# Side-chain preferences of a nanobody designed against dynein light chain roadblock

The starting design is a 123-residue nanobody (VHH) modelled against the N-terminal helix and adjacent β-strands of avian dynein light chain roadblock.

Target sequence: MAEVEETLKRIQSQKGVQGIIVVNSEGIPIKSTMDNSTTIQYAGLMHSFIMKARSTVRDIDPQNDLTFLRIRSKKNEIMVAPDKDYFLIVIQNPTE

Starting nanobody: QVQLQESGGGLVQAGGSLRLSCTTSGFNINTYLLSWFRQAPGEEREFVGAIEPIIGKTDYADSVKGRFTISRDNAKNTFYLQMNSLKTEDTAVYYCAALNLISYLLGDPLLYWGQGTQVTVSS

Predicted complex (target, then binder):
């Protein structure tokens, strides 16, 4: 346990991660490394977007399920991954 | 059910290469920190390296940097440890492990382990 936590801290301290947000199934942020206004904005927008992406994947193939969504823009990259009743949102610098 | 299964262990000559696989099931690999550990007889379990789930950044123990590489194949729910330039000191049982990042961030870390695979490096 302690060794795994040390590994996670080492990886999280690497440059390039702007923020990490955990939201519940209703889009309410429950954990964030970012300020409150940024957190609320990302949580609401990304929750709406990933729910649409998830339904789209299932509508195309009911045997399929969304595991990962990546949005790359000029200034950052936003990644969203569902996990049961939660979504993990990561904002990072553009891939170099 | 969350499960991890290592494979690919065996006997290899010093200087050789070996690739270990960890096949996962029962979870979304993109929300887990995926790591490799090893344990030689009579020693404590030692961190080898890890890959974080969404960004894909890696970290390695100093003893293996430049020789070992972690990668993943999300389509196969599998991640790998590529071991090059093997030394007799690398002889150990290798374990894969997975930590749910969401549970960790919420204060309830859930760590899962594989059963281990033996790697033996002969001189």
């Amino acid at each position: 346990m302690a060794e795994v936590e040390e590994t996670l801290k080492r990886i999280q301290s690497q440059k390039g991660v702007q923020g990490i947000i955990v939201v519940n199934s209703e889009g309410i942020p429950i954990k964030s490394t970012m300020d409150n206004s940024t957190t609320i904005q990302y949580a609401g927008l990304m929750h709406s977007f990933i729910m649409k992406a998830r339904s789209t994947v299932r509508d195309i193939d009911p045997q399929n399920d969304l595991t990962f969504l990546r949005i790359r823009s000029k200034k950052n990259e936003i990644m969203v991954a569902p996990d049961k009743d939660y979504f993990l949102i990561v904002i990072q610098n553009p891939t170099e | 059910q969350v499960q991890l299964q290592e494979s690919g262990g065996g006997l290899v000559q010093a200087g050789g290469s070996l690739r270990l696989s960890c096949t996962t099931s029962g979870f979304n690999i993109n929300t887990y920190l995926l790591s490799w550990f090893r344990q030689a007889p009579g020693e404590e379990r030692e961190f080898v390296g890890a890959i974080e789930p969404i960004i894909g950044k890696t970290d390695y123990a100093d003893s293996v940097k430049g020789r070992f590489t972690i990668s993943r194949d999300n389509a196969k729910n599998t991640f790998y440890l590529q071991m090059n330039s093997l030394k007799t000191e690398d002889t150990a049982v290798y374990y894969c492990a997975a930590l749910n990042l969401i549970s960790y961030l919420l204060g309830d870390p859930l760590l899962y382990w594989g059963q281990g695979t033996q790697v033996t490096v002969s001189s």

Numbering is sequential along each chain and follows no antibody scheme. All structures and effects on binding described here come from computation rather than experiment.

The binder's CDR1 lies against target Thr67, Phe68 and Ala81 to Asp83. CDR2 spans the end of the target helix and a hydrophobic patch around Met79, Leu88 and Val90. CDR3 covers target Val4, Leu8, Val22, Tyr86 and Leu88, while framework residues Phe37 and Phe47 rest on the helix. Each mutant is made from, and compared with, the best design so far, called the incumbent.

## CDR3 and the hydrophobic strand surface

P109S replaces a CDR3 proline that only grazes target Met1 and Glu5. The mutant scores about level with the incumbent and is not kept. Serine retains a marginal contact with Glu5, suggesting that neither side chain contributes much here.

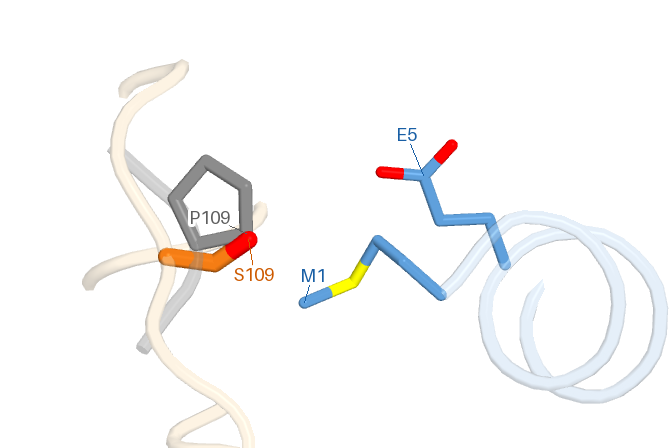
P109S beside target Met1 and Glu5, with the old side chain in gray, the new one in orange and target residues in blue. The close-ups each come from a single predicted structure, whose polar contacts are dashed; some don't hold up in repeat predictions, and the text doesn't count them.

I54L+P109V changes the same proline together with CDR2 Ile54, which sits against target Phe68, Met79, Leu88 and Val90. The pair is predicted to bind more weakly and is dropped. Leu54 keeps those partners, Val109 brushes target Met1, and contact with target Leu8 passes from binder Leu101 to Leu99. These small shifts do not identify which edit is responsible.

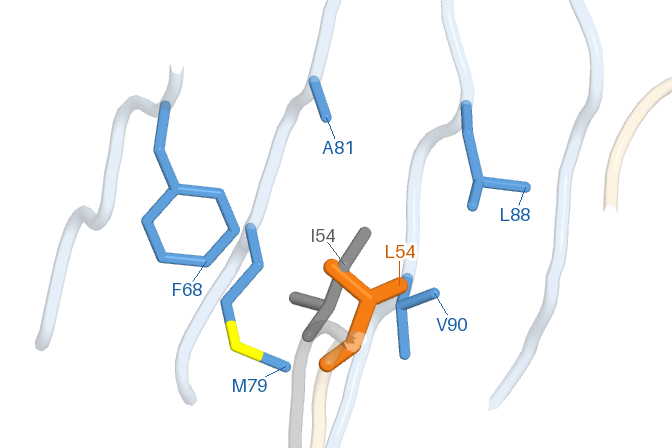
I54L among target Phe68, Met79, Ala81, Leu88 and Val90.

L106R alters a CDR3 leucine resting on target Ile30 and Tyr86. This mutant scores below the incumbent. Arginine reaches both residues and adds a hydrogen bond to Tyr86, but that bond probably does not repay the cost of placing a charge against a largely nonpolar surface.

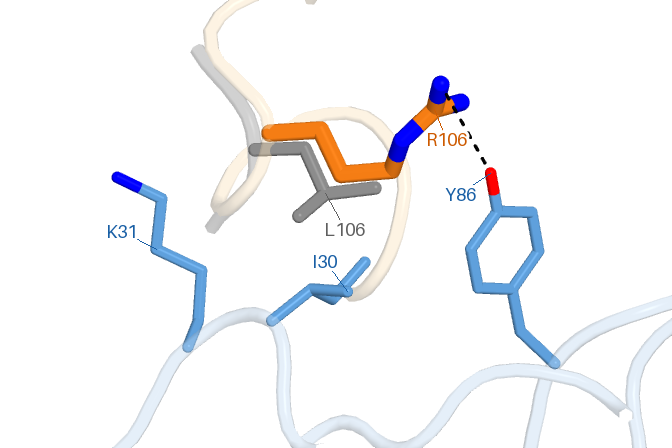
L106R with target Ile30, Lys31 and Tyr86.

L105Y edits the neighboring leucine, which contacts target Val22. The mutant is expected to be a stronger binder and becomes the incumbent. Tyrosine keeps Val22, extends to target Ile20, Lys31 and Leu88, and hydrogen-bonds to Gln12, although binder Ile55 loses target Gln92. The likely advantage is a ring that covers more of the strands while its hydroxyl finds a polar partner on the helix.

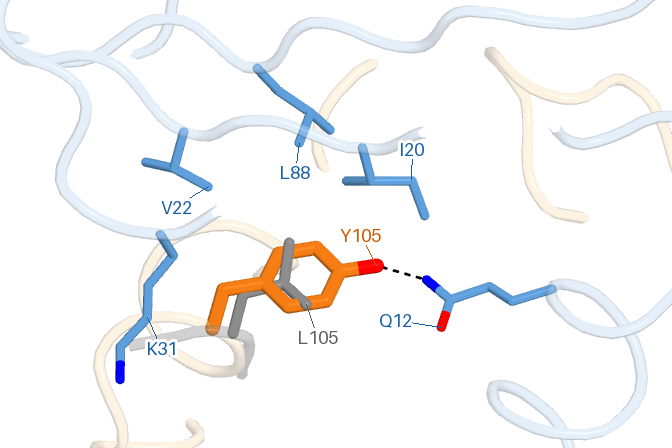
L105Y with target Gln12, Ile20, Val22, Lys31 and Leu88.

I54L, now alone, replaces the isoleucine lying on target Phe68, Met79, Leu88 and Val90. It is predicted to bind more tightly and is carried forward with L105Y. Leucine trades Phe68 for target Ala81. Hydrogen bonds form between the binder's Ile55 backbone and target Gln92, and between binder Asp59 and target Thr7, while one from binder Asn30 to target Thr67 disappears. Moving the side-chain branch outward may let CDR2 settle better. The earlier double mutant could have suffered from Val109 or from lacking Tyr105.

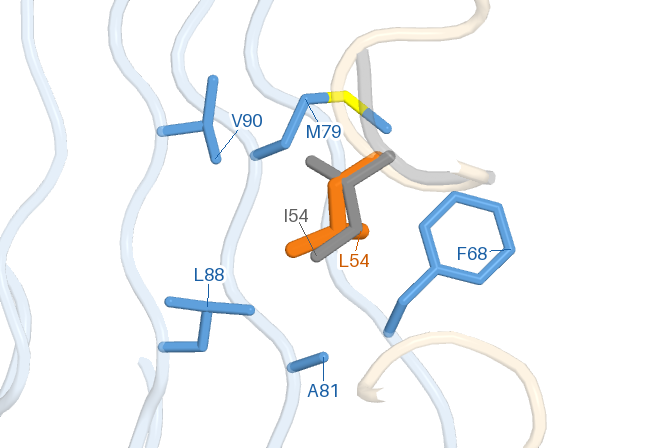
I54L with target Phe68, Met79, Ala81, Leu88 and Val90.

## CDR1, CDR2 and the end of the target helix

N30F+K57N changes CDR1 Asn30, which touches target Phe68, and CDR2 Lys57, which now lies along target Gln14 and Val17. The mutant scores below the incumbent. Phe30 adds contact with target Thr67, but Asn57 only skims target Ile11, and the recently gained hydrogen bonds to Gln92 and Thr7 are lost. Asparagine's shorter reach is a possible cause, though this pair does not separate the edits.

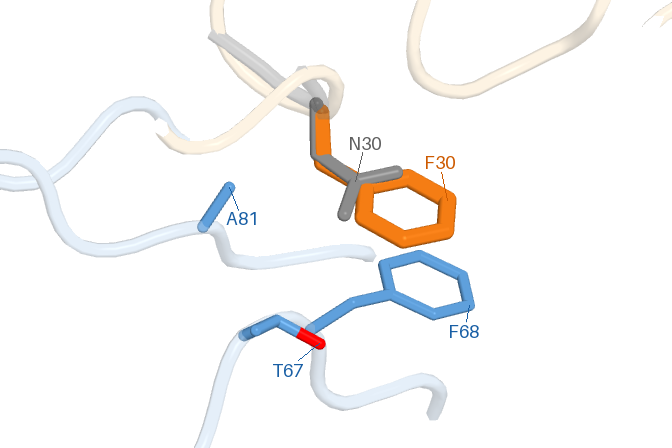
N30F near target Thr67, Phe68 and Ala81.

K57N by itself removes the same lysine from target Gln14 and Val17. A much weaker binder is expected. Asparagine makes only glancing contact with target Ile11, Gln14 and Lys15. Binder Leu54 gains a backbone hydrogen bond to target Arg70 but leaves Ala81 and Leu88. In this version of the loop, the long lysine seems to help hold CDR2 in place.

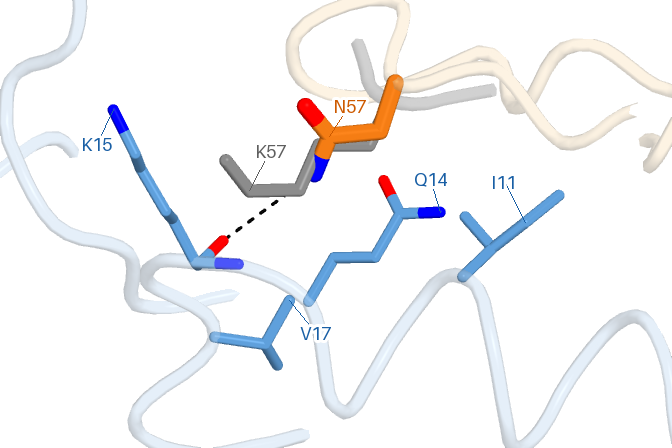
K57N with target Ile11, Gln14, Lys15 and Val17.

L54W+T58S edits the binder leucine seated on target Met79, Ala81, Leu88 and Val90, and a threonine whose backbone hydrogen-bonds to target Gln14. The combination is predicted to bind more weakly. Tryptophan keeps Met79 and Val90 but exchanges Ala81 and Leu88 for target Gln12, Val17 and Ile20, while Ser58 lacks the Gln14 bond. The indole may be too large for leucine's site, although either edit could carry the penalty.

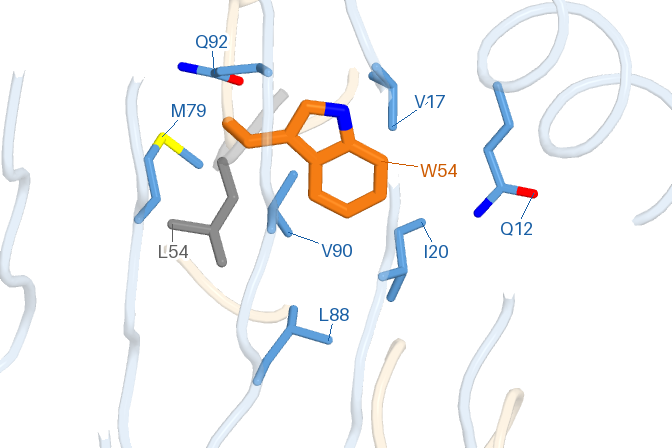
L54W with target Gln12, Val17, Ile20, Met79, Leu88, Val90 and Gln92.

G56D adds an acidic side chain at a CDR2 glycine with no stable target contact. Predicted binding is essentially unchanged, and the incumbent stays. Aspartate also finds no lasting partner. Binder Glu52 moves from target Ile11 to a hydrogen bond with Gln12, while binder Ile55 loses Ile11 and its bond to target Gln92, so gains and losses may cancel.

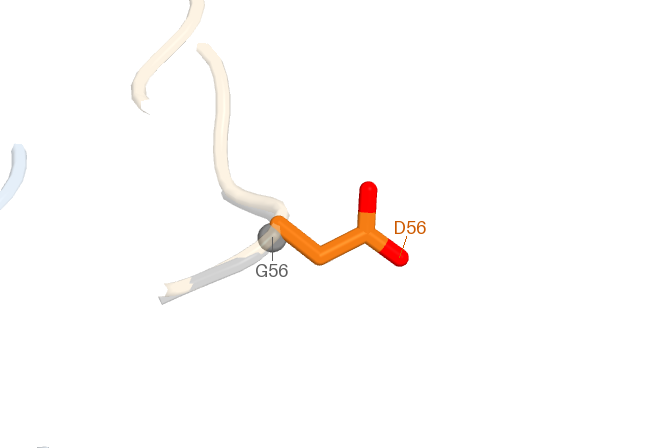
G56D, with no target residue near enough to be drawn.

N30F alone replaces the CDR1 asparagine beside target Phe68. The mutant scores on a par with the incumbent and is set aside. The ring touches target Thr67 as well as Phe68, apparently to little benefit. This supports K57N as the liability in their earlier pairing.

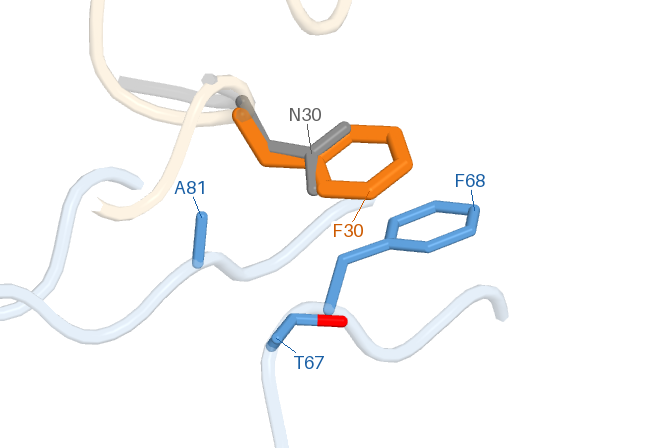
N30F with target Thr67, Phe68 and Ala81.

G56D+K57N combines the edits at the unengaged glycine and at the lysine lying on target Gln14 and Val17. This mutant is predicted to bind more tightly, and both edits enter the incumbent. Asp56 merely brushes target Lys15, but Asn57 now nestles against target Ile11 and Lys15, hydrogen-bonding to Gln14 and the Ile11 backbone. Binder Glu52 bonds to target Gln12, and the binder's Ile55 backbone to Lys15. Since one edit alone is neutral and the other strongly unfavorable, the gain requires both. Replacing the flexible glycine may favor a loop shape that brings asparagine within reach of the helix.

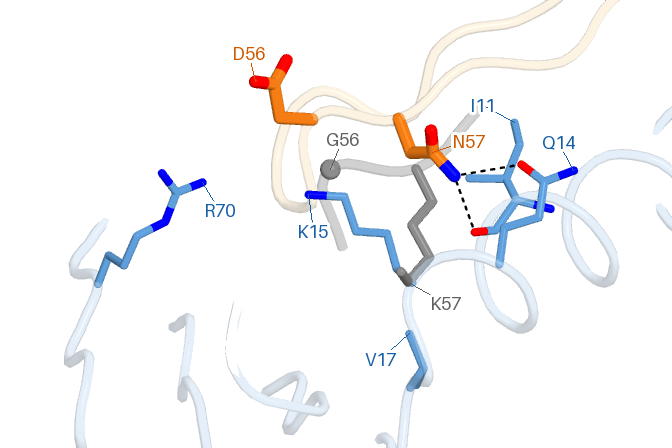
G56D+K57N with target Ile11, Gln14, Lys15, Val17 and Arg70.

## CDR3 at the target's N-terminus

Y104F+L111R changes binder Tyr104, which lies against target Glu5 and Leu8 and hydrogen-bonds to Glu5, and binder Leu111, which touches target Met1. It scores far below the incumbent. Phenylalanine preserves the packing but not the bond, and arginine leaves Met1 for a salt bridge with target Glu3. That charge pair, probably exposed to solvent, may be poor compensation, but neither edit is isolated.

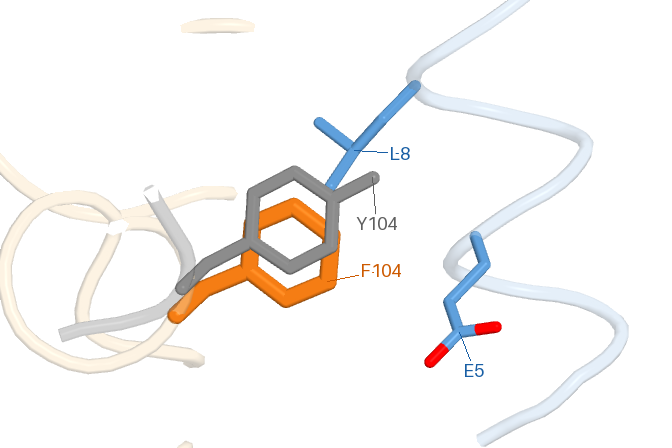
Y104F beside target Glu5 and Leu8.

## Loop contacts across the helix and strands

N30F+L54I replaces the asparagine next to target Phe68 and restores isoleucine where binder Leu54 now meets target Phe68, Met79, Ala81 and Leu88. The mutant is expected to be a much weaker binder. Phe30 stays on Phe68, but Ile54 rests only on target Val90, and binder Glu52 loses its bond to target Gln12. A β-branched residue may fit poorly in the remodelled CDR2.

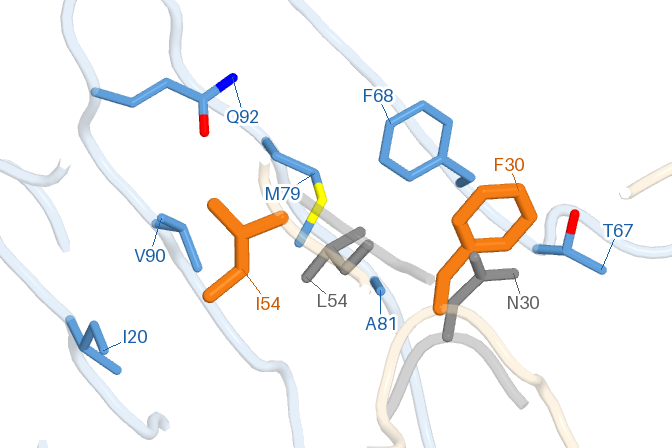
N30F+L54I with target Ile20, Thr67, Phe68, Met79, Ala81, Val90 and Gln92.

N30F is then made singly in this incumbent, again at the contact with target Phe68. There is no appreciable change in predicted binding, and the edit is not retained. Phe30 adds target Thr67, while binder Tyr104 loses its bond to target Glu5. This neutrality points to L54I as the main cause of the preceding drop.

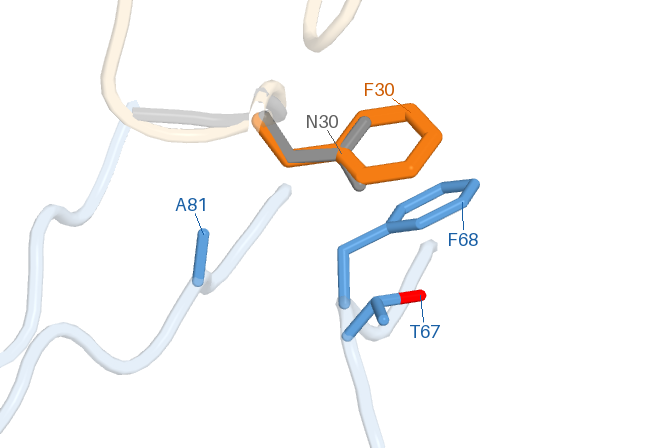
N30F alongside target Thr67, Phe68 and Ala81.

E52V replaces the CDR2 glutamate that touches and hydrogen-bonds to target Gln12. The mutant scores below the incumbent. Valine contacts target Ile11 instead, and binder Ile55 loses its hold on Ile11 and Gln12 and its backbone bond to target Lys15. The carboxylate probably helps align the loop with the helix, a role that valine cannot fill.

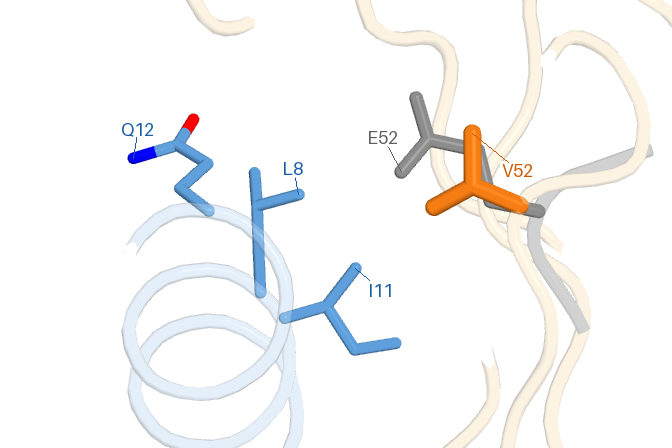
E52V with target Leu8, Ile11 and Gln12.

D56Q+I102W alters the binder aspartate at the edge of target Lys15 and a CDR3 isoleucine set against target Asp83, Tyr86 and Leu88. It is predicted to bind far more weakly. The complex cannot be modelled reliably, so no new contacts can be assigned. Crowding by tryptophan and loss of the Asp56 and Asn57 partnership are both plausible but unresolved.

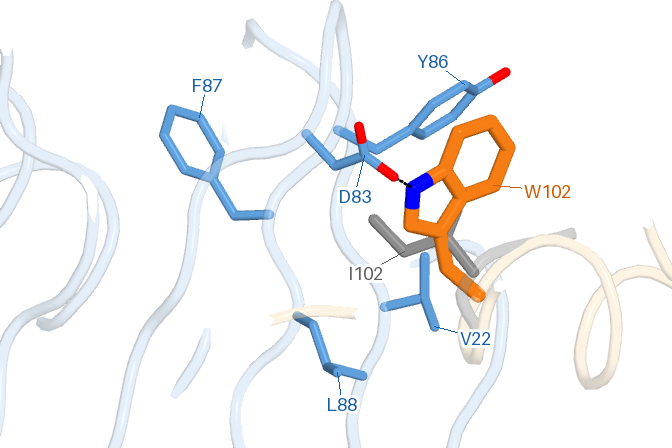
I102W with target Val22, Asp83, Tyr86, Phe87 and Leu88.

I55H changes a CDR2 isoleucine that contacts target Ile11, Gln12, Lys15 and Val90 and bonds to Lys15 through its backbone. The result scores far below the incumbent. Histidine leaves the helix, lying on target Met79, Val90 and Gln92 with a hydrogen bond to Gln92, while binder Leu54 loses target Ala81 and Leu88. The more polar ring appears to unseat both itself and its neighbor.

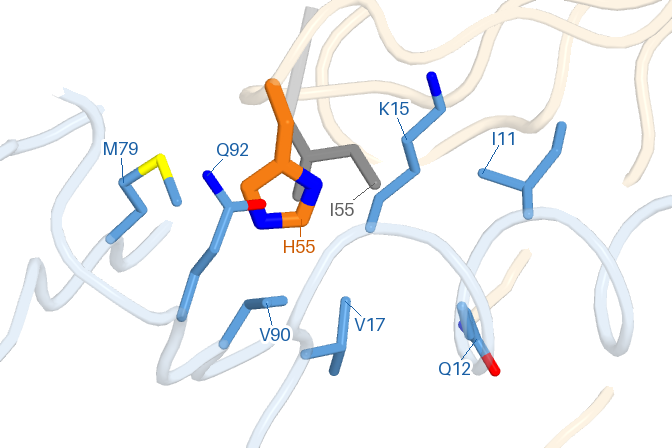
I55H with target Ile11, Gln12, Lys15, Val17, Met79, Val90 and Gln92.

## The whole interface

The best design carries I54L+G56D+K57N+L105Y. It is predicted to bind far more tightly than the starting nanobody, and its interface is modelled with confidence.

Final nanobody: QVQLQESGGGLVQAGGSLRLSCTTSGFNINTYLLSWFRQAPGEEREFVGAIEPLIDNTDYADSVKGRFTISRDNAKNTFYLQMNSLKTEDTAVYYCAALNLISYYLGDPLLYWGQGTQVTVSS

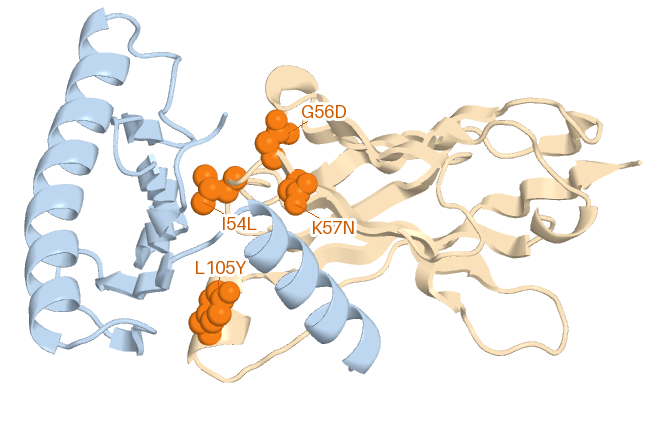
The final complex, with the target in pale blue, the binder in pale orange and side chains that differ from the start as orange spheres.

The predictions favor a binder that covers the target's hydrophobic strands while hydrogen-bonding to the adjoining helix. Tyrosine at binder position 105 does both, linking target Ile20 and Leu88 with Gln12. Alongside it, leucine is preferred at 54 for the target's Met79, Ala81 and Leu88 patch, and the aliphatic Ile55 and Leu106 are favored over the polar replacements tried. Along the helix, the predictions favor binder Glu52 facing target Gln12, and binder Asn57 facing target Ile11 and Gln14, provided Asp56 accompanies it.

Binder Ile102, Tyr104 and Leu111 appear worth keeping, though the evidence comes only from paired edits. The salt bridge from binder Asp59 to target Arg10 and the hydrogen bond from binder Asn100 to target Asp83 are present in both the starting and final designs but are untested. Phenylalanine at binder position 30 and serine at 109 make little difference.

The predictions disfavor arginine at binder position 106, histidine at 55, valine at 52, asparagine at 57 beside Gly56 and, less certainly, tryptophan at 54 or 102. They also argue against gaining a polar bond at the expense of close hydrophobic packing.